User: A leucine in the middle of a hydrophobic strand marks this site on the sulfur carrier protein ThiS, from the PVC group.

The target is: MTRKGMDEMKLTVNGEEHDHQGDGSIDALLEELGAKKEHTALMLNGTVIPSEDWNATTLKENDEIEMLVFVGGG

The starting nanobody is: EVQLVESGGGLVQPGGSLTLSCAASGFTFSTYFMAWYRQAPGKKRELVAGVFRNGGALYMDSVKGRFTISRDNAKNSVYLQMNSLRAEDTAVYYCAALQGLDPDFSYWGQGTLVTVSS

A model of the two together, with the target as the first chain:
Amino acid sequence: MTRKGMDEMKLTVNGEEHDHQGDGSIDALLEELGAKKEHTALMLNGTVIPSEDWNATTLKENDEIEMLVFVGGG
Amino acid sequence: EVQLVESGGGLVQPGGSLTLSCAASGFTFSTYFMAWYRQAPGKKRELVAGVFRNGGALYMDSVKGRFTISRDNAKNSVYLQMNSLRAEDTAVYYCAALQGLDPDFSYWGQGTLVTVSS
């Protein structure tokens, strides 16, 4: 596995720069941020991505992510 | 001191409309995710709608197309426009401020009652 040239992906998460070091999956991003999948809502580039679609979503350089971690209810 | 004060609740007939407002103070409003929750008698509190810091919105399925959440950062306020109301929408509605990825640091209002009855 070679990391030459591109071993990080720059994202904007909740208005702040984040250097993503995973495989570009939403699950990997959640793990880096310590967020629980079942309690998180996510918007990618202005489009809300339902959790059932996260496995089919691949993040790319300079993507803008907004995350809402909700409490209570269920 | 942090305060979230809801208003706009009341009695309305099925098919009617209400606008809920939440006025916030005591924290940096523009950095928080804002949400409306509701709790009907005998039910668990549930998320109704949320608005991200940049204005992007999400909704529970049962209110999509009928409710619109919005925010005005200049007025430190969040709104819920509720149209086509149904008896099932009867609940106490709570404004909440959520701080990003840490659910342990959230603020809640006292609630405003919405009753939908003929």

How do they meet?

Reply: That leucine, target L68, touches binder F33, F52, L58 and L98. Nearby, binder R53 forms a salt bridge with target E66. Numbering is sequential along each chain, not by an antibody scheme. All structures and outcomes here are computed predictions, not measurements.

User: What do the binder substitutions F33I, A57P and L101I do?

Reply: The mutant ranks about level, so the start remains the working design. In CDR1, I33 keeps target L68 but trades N14 and M67 for E66. In CDR3, I101 keeps target L33 and loses M67 and V69. In CDR2, P57 drops a faint contact with target V48.

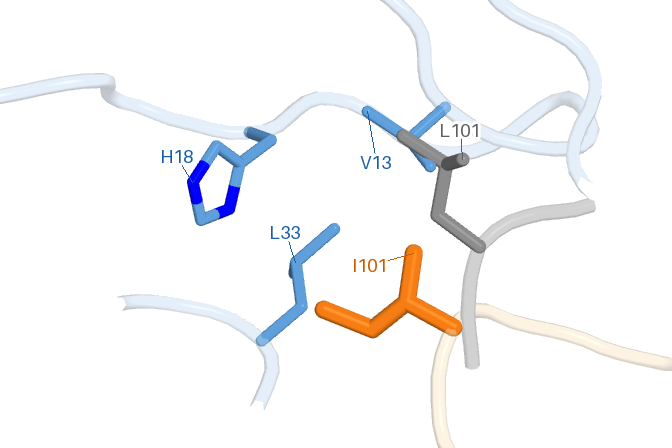
L101I near target V13, H18 and L33, with the old side chain gray, the new orange and the target's residues blue. The close-ups each come from a single predicted structure, whose polar contacts are dashed; the text follows the consensus of the predictions, so the two can differ.

User: And F52L with P103I?

Reply: It ranks lower. Binder F52 in CDR2 spans two target strands, A41 to M43 and E66 to L68, while P103 in CDR3 rests on target V71. Leucine may cover less of that surface, but the mutant has no reliable pose to confirm it.

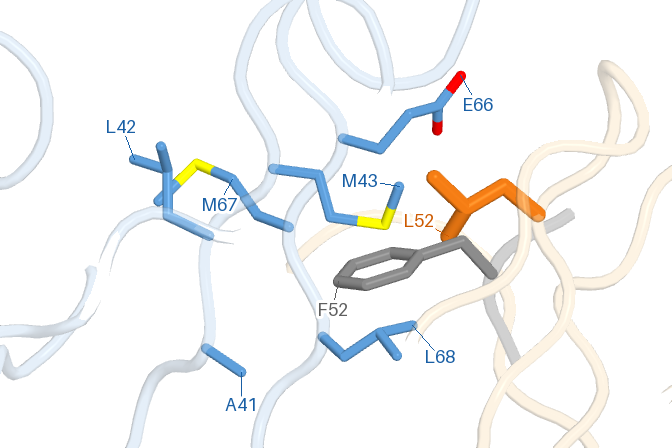
F52L beside target A41 to M43 and E66 to L68.

User: What about R53L and G100V?

Reply: The modelled interface deteriorates, and its geometry is uncertain. Leucine cannot keep CDR2's salt bridge to target E66. Binder G100 makes a backbone hydrogen bond with target V69, which a branched side chain might disturb.

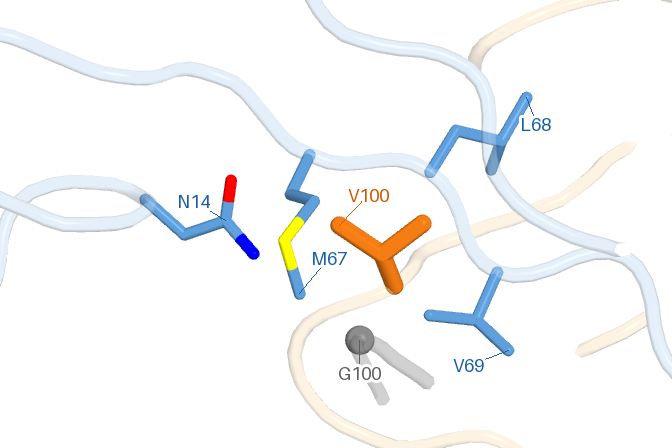
G100V near target N14, M67, L68 and V69.

User: How do A57P, L58V and L98K fare?

Reply: The ranking is essentially unchanged. Binder position 57 still grazes target V48, and 58 shifts from target L68 to A41. In CDR3, K98 exchanges packing against target L68 for a hydrogen bond to the V69 backbone, perhaps an even trade.

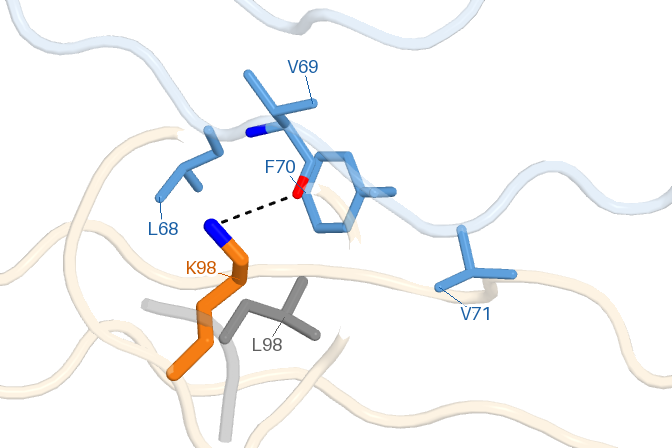
L98K alongside target L68 to V71.

User: What happens with F52Y, G56M and L101V?

Reply: This mutant is inferior by the score and cannot be placed confidently. It adds a hydroxyl to the closely surrounded F52 ring, adds bulk where G56 skims target M43, and shortens the side chain meeting target L33, M67 and V69. Their effects cannot be separated.

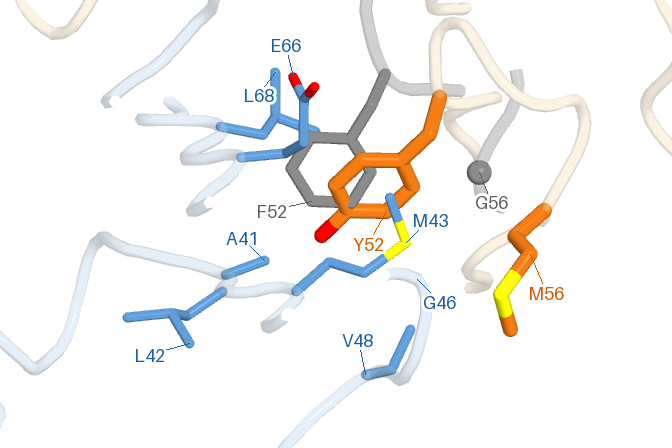
F52Y and G56M near target M43, V48 and L68.

User: And R53H with N54Y?

Reply: The pair ranks lower. Both original CDR2 residues contact target E66. Histidine is shorter than arginine and mostly neutral, and tyrosine may crowd the spot, though the new contacts are unresolved.

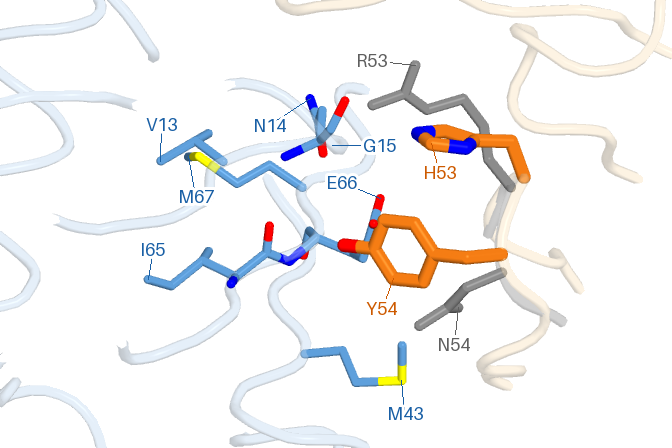
R53H and N54Y overlaid on the earlier pose, near target N14, M43 and E66.

User: What about F33R, F52D and R53E?

Reply: The modelled interface deteriorates sharply, leaving no dependable pose. Two rings that covered target M67 and L68 become charged groups, and the partner of target E66 becomes an acid. Buried charge and repulsion are plausible causes.

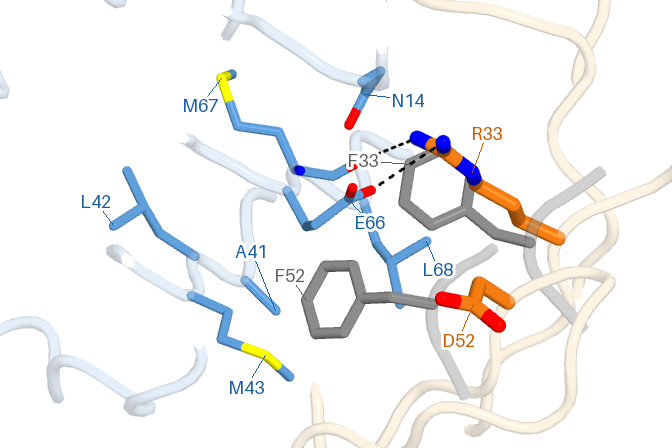
F33R and F52D near target M43, E66, M67 and L68.

User: How about G50K and G56D?

Reply: It is inferior by the score. In CDR2, G50 has no consistent target contact and G56 only brushes target M43. No clear pose emerges, but charged side chains may fit poorly against this nonpolar face.

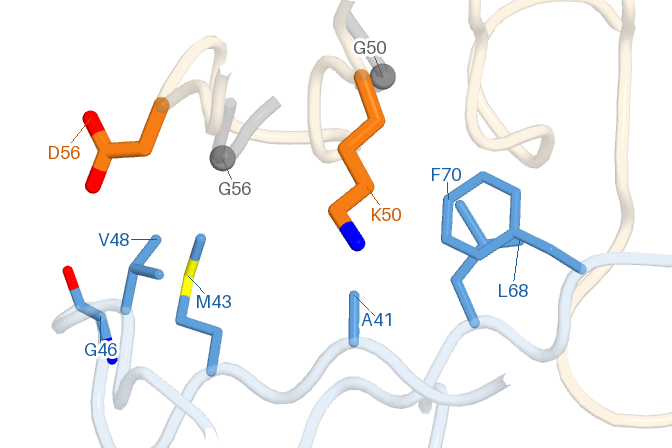
G50K and G56D near target M43, V48, L68 and F70.

User: And F52V with R53Q?

Reply: That ranks far lower, with no trustworthy placement. Valine probably cannot span both target strands as the ring does, and glutamine lacks the charge to pair with target E66.

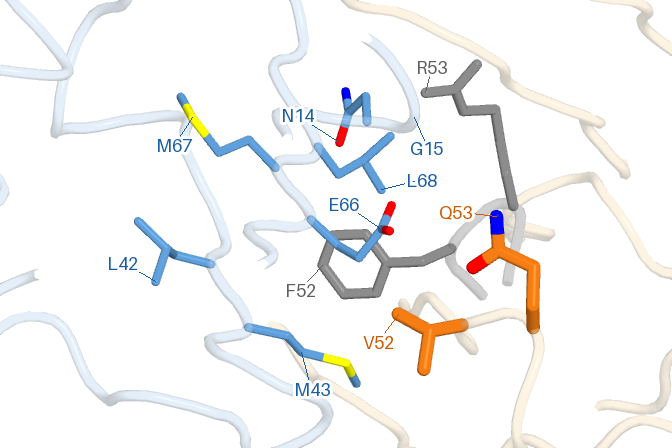
F52V and R53Q near target M43, E66 and L68.

User: What do G50V, R53Q and L98Y give?

Reply: They roughly tie with the working design. Binder V50 gains packing against target L68, Y98 maintains it, and Q53 only grazes target E66. The salt bridge is dispensable in this combination, which suggests that F52V drives much of the previous drop.

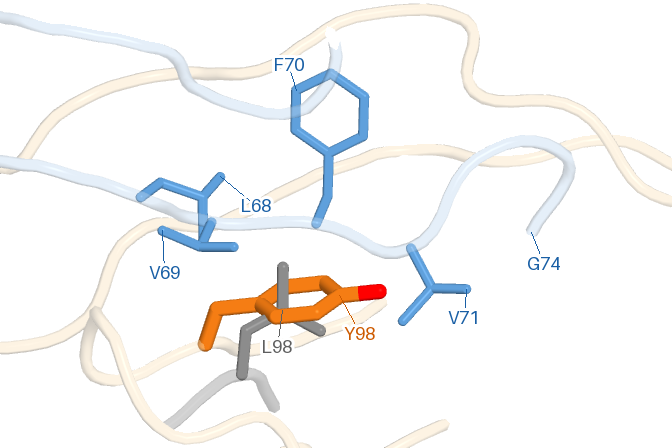
L98Y near target L68 to V71 and G74.

User: What about F52Y and G100T?

Reply: The mutant ranks lower, and its contacts are uncertain. The hydroxyl may not suit the packing of binder F52 around target M43 and L68, or threonine may strain the backbone that bonds to target V69.

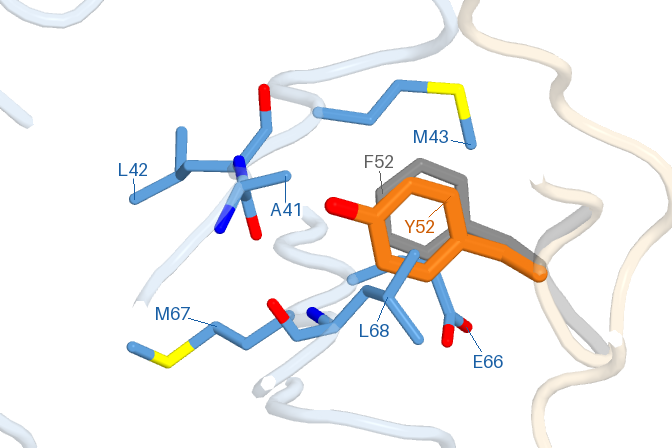
F52Y overlaid on the earlier pose, beside target A41 to M43 and E66 to L68.

User: And F33I with F52L?

Reply: The modelled interface deteriorates. Both rings touching target L68 are gone, and no convincing pose remains. F33I is tolerated in an earlier combination, so F52L is the likelier cause.

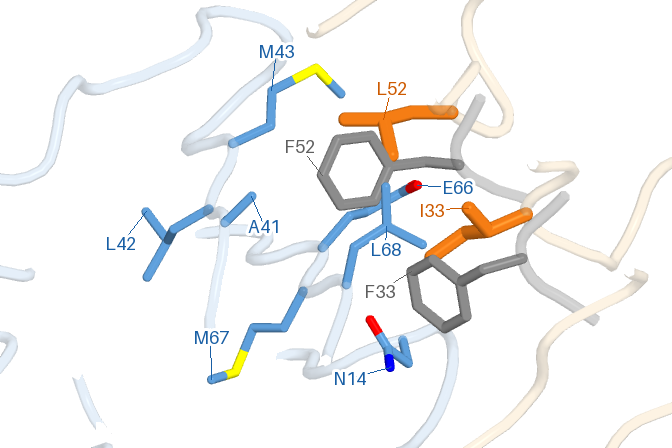
F52L and F33I near target N14, M43, M67 and L68.

User: How do L98Q and Q99K fare?

Reply: This mutant ranks higher and becomes the working design. In CDR3, Q98 lies against target L68 as leucine did, and K99 brushes it where glutamine had no stable contact. Binder F33 loses target N14 and M67. These contacts do not explain the gain.

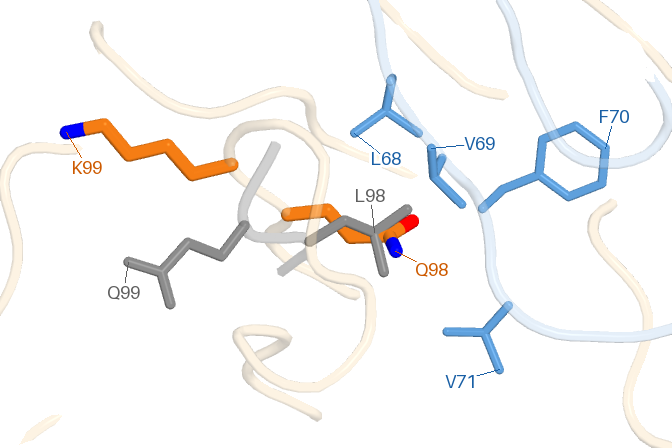
L98Q and Q99K alongside target L68 to V71.

User: What does adding F33I and L58V do?

Reply: The modelled interface improves, and both substitutions carry forward. Binder I33 retains target L68. V58 packs against target A41 and V48, whereas L58 in the working design merely grazed A41. Framework Y37 and L47 gain target F70 and L68 respectively, and binder F52 gains target M67. The smaller side chains may let the surfaces settle closer.

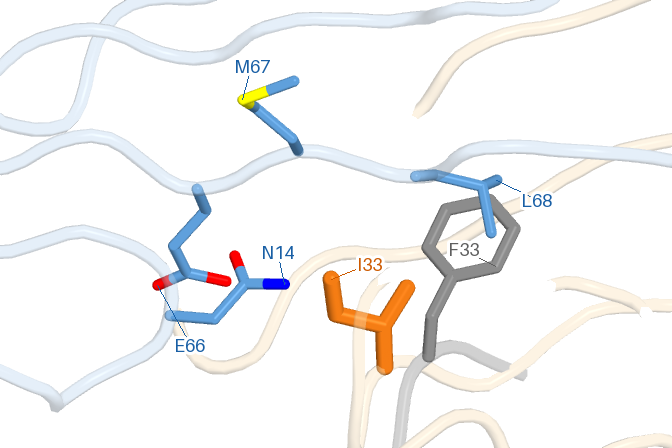
F33I near target N14, E66, M67 and L68.

User: And G56A, L101V and S106I?

Reply: The result is superior by the score and becomes the working design. Binder A56 skims target M43 and V48 as glycine did. V101 keeps target L33 and M67 and adds V69. In CDR3, I106 reaches target V71 where serine had no lasting contact, and framework W108 joins it. Broader hydrophobic cover probably helps, though no substitution is isolated.

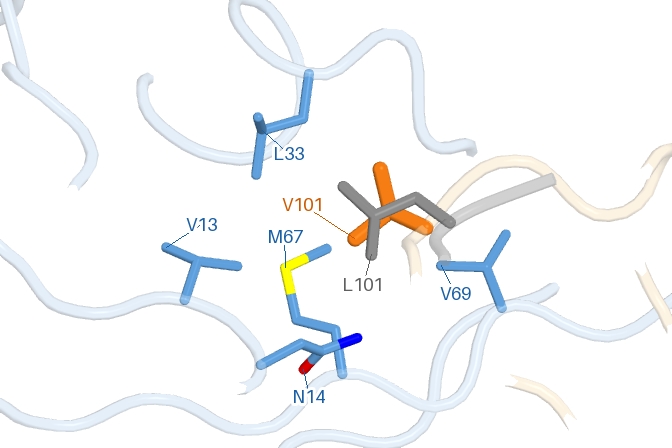
L101V near target L33, M67 and V69.

User: What about G50E and A57R?

Reply: It ranks far lower and has no reliable pose. Binder G50 and A57 lightly touch target L68 and V48 respectively, so long charged replacements may be crowded or cut off from water.

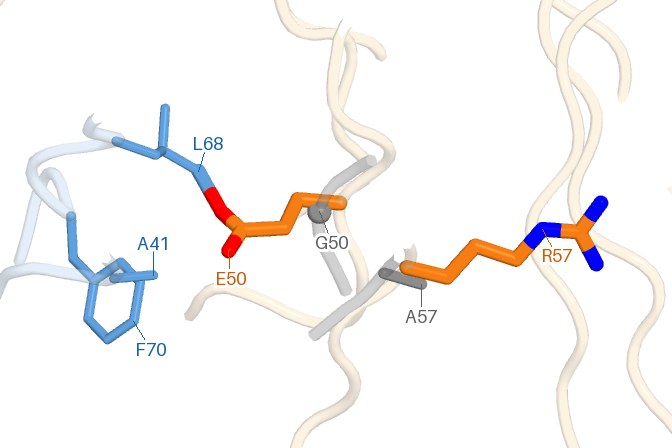
G50E and A57R near target A41, L68 and F70.

User: And R53L with K99M?

Reply: The mutant is inferior by the score. Binder L53 keeps the packing and backbone hydrogen bond with target E66 but loses the salt bridge. M99 loses a backbone hydrogen bond to target N14 and only grazes E16. A new bond from binder N54 to the target G46 backbone apparently does not compensate.

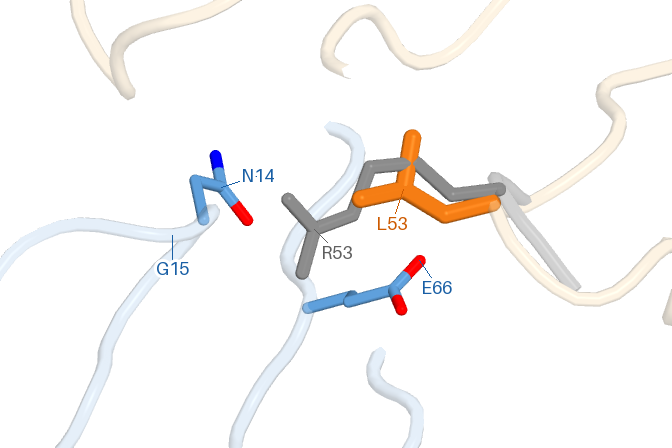
R53L near target N14, G15 and E66.

User: Which design ranks highest overall?

Reply: The one carrying F33I, G56A, L58V, L98Q, Q99K, L101V and S106I. It ranks far higher than the start, and its predicted interface is moderately confident.

Its sequence is: EVQLVESGGGLVQPGGSLTLSCAASGFTFSTYIMAWYRQAPGKKRELVAGVFRNGAAVYMDSVKGRFTISRDNAKNSVYLQMNSLRAEDTAVYYCAAQKGVDPDFIYWGQGTLVTVSS

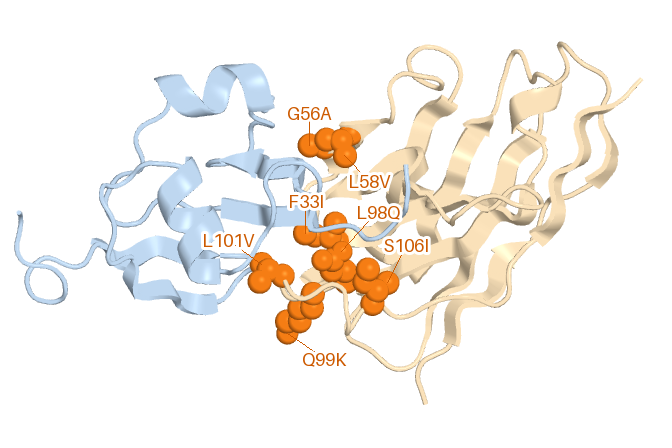
The final complex, with the target pale blue, the binder pale orange and side chains that differ from the start as orange spheres.

User: What does this target want from a binder?

Reply: The predictions favor hydrophobic cover over its strands, centred on binder F52. Every mutant replacing that phenylalanine ranks lower, though each carries other substitutions too. Around it, they favor branched nonpolar side chains: I33 on target L68, V58 on target A41 and V48, V101 on target L33, M67 and V69, and I106 joining P103 and W108 on target V71.

The favored design also makes polar contacts. Binder R53 pairs with target E66, Q98 and Y37 bond to the target backbone at V69 and V71 respectively, and K99 makes a backbone hydrogen bond with target N14.

The predictions argue for keeping binder G100, keeping position 56 small, and avoiding charge at 50 and 52 or an acid at 53. All these preferences are inferred from combined substitutions.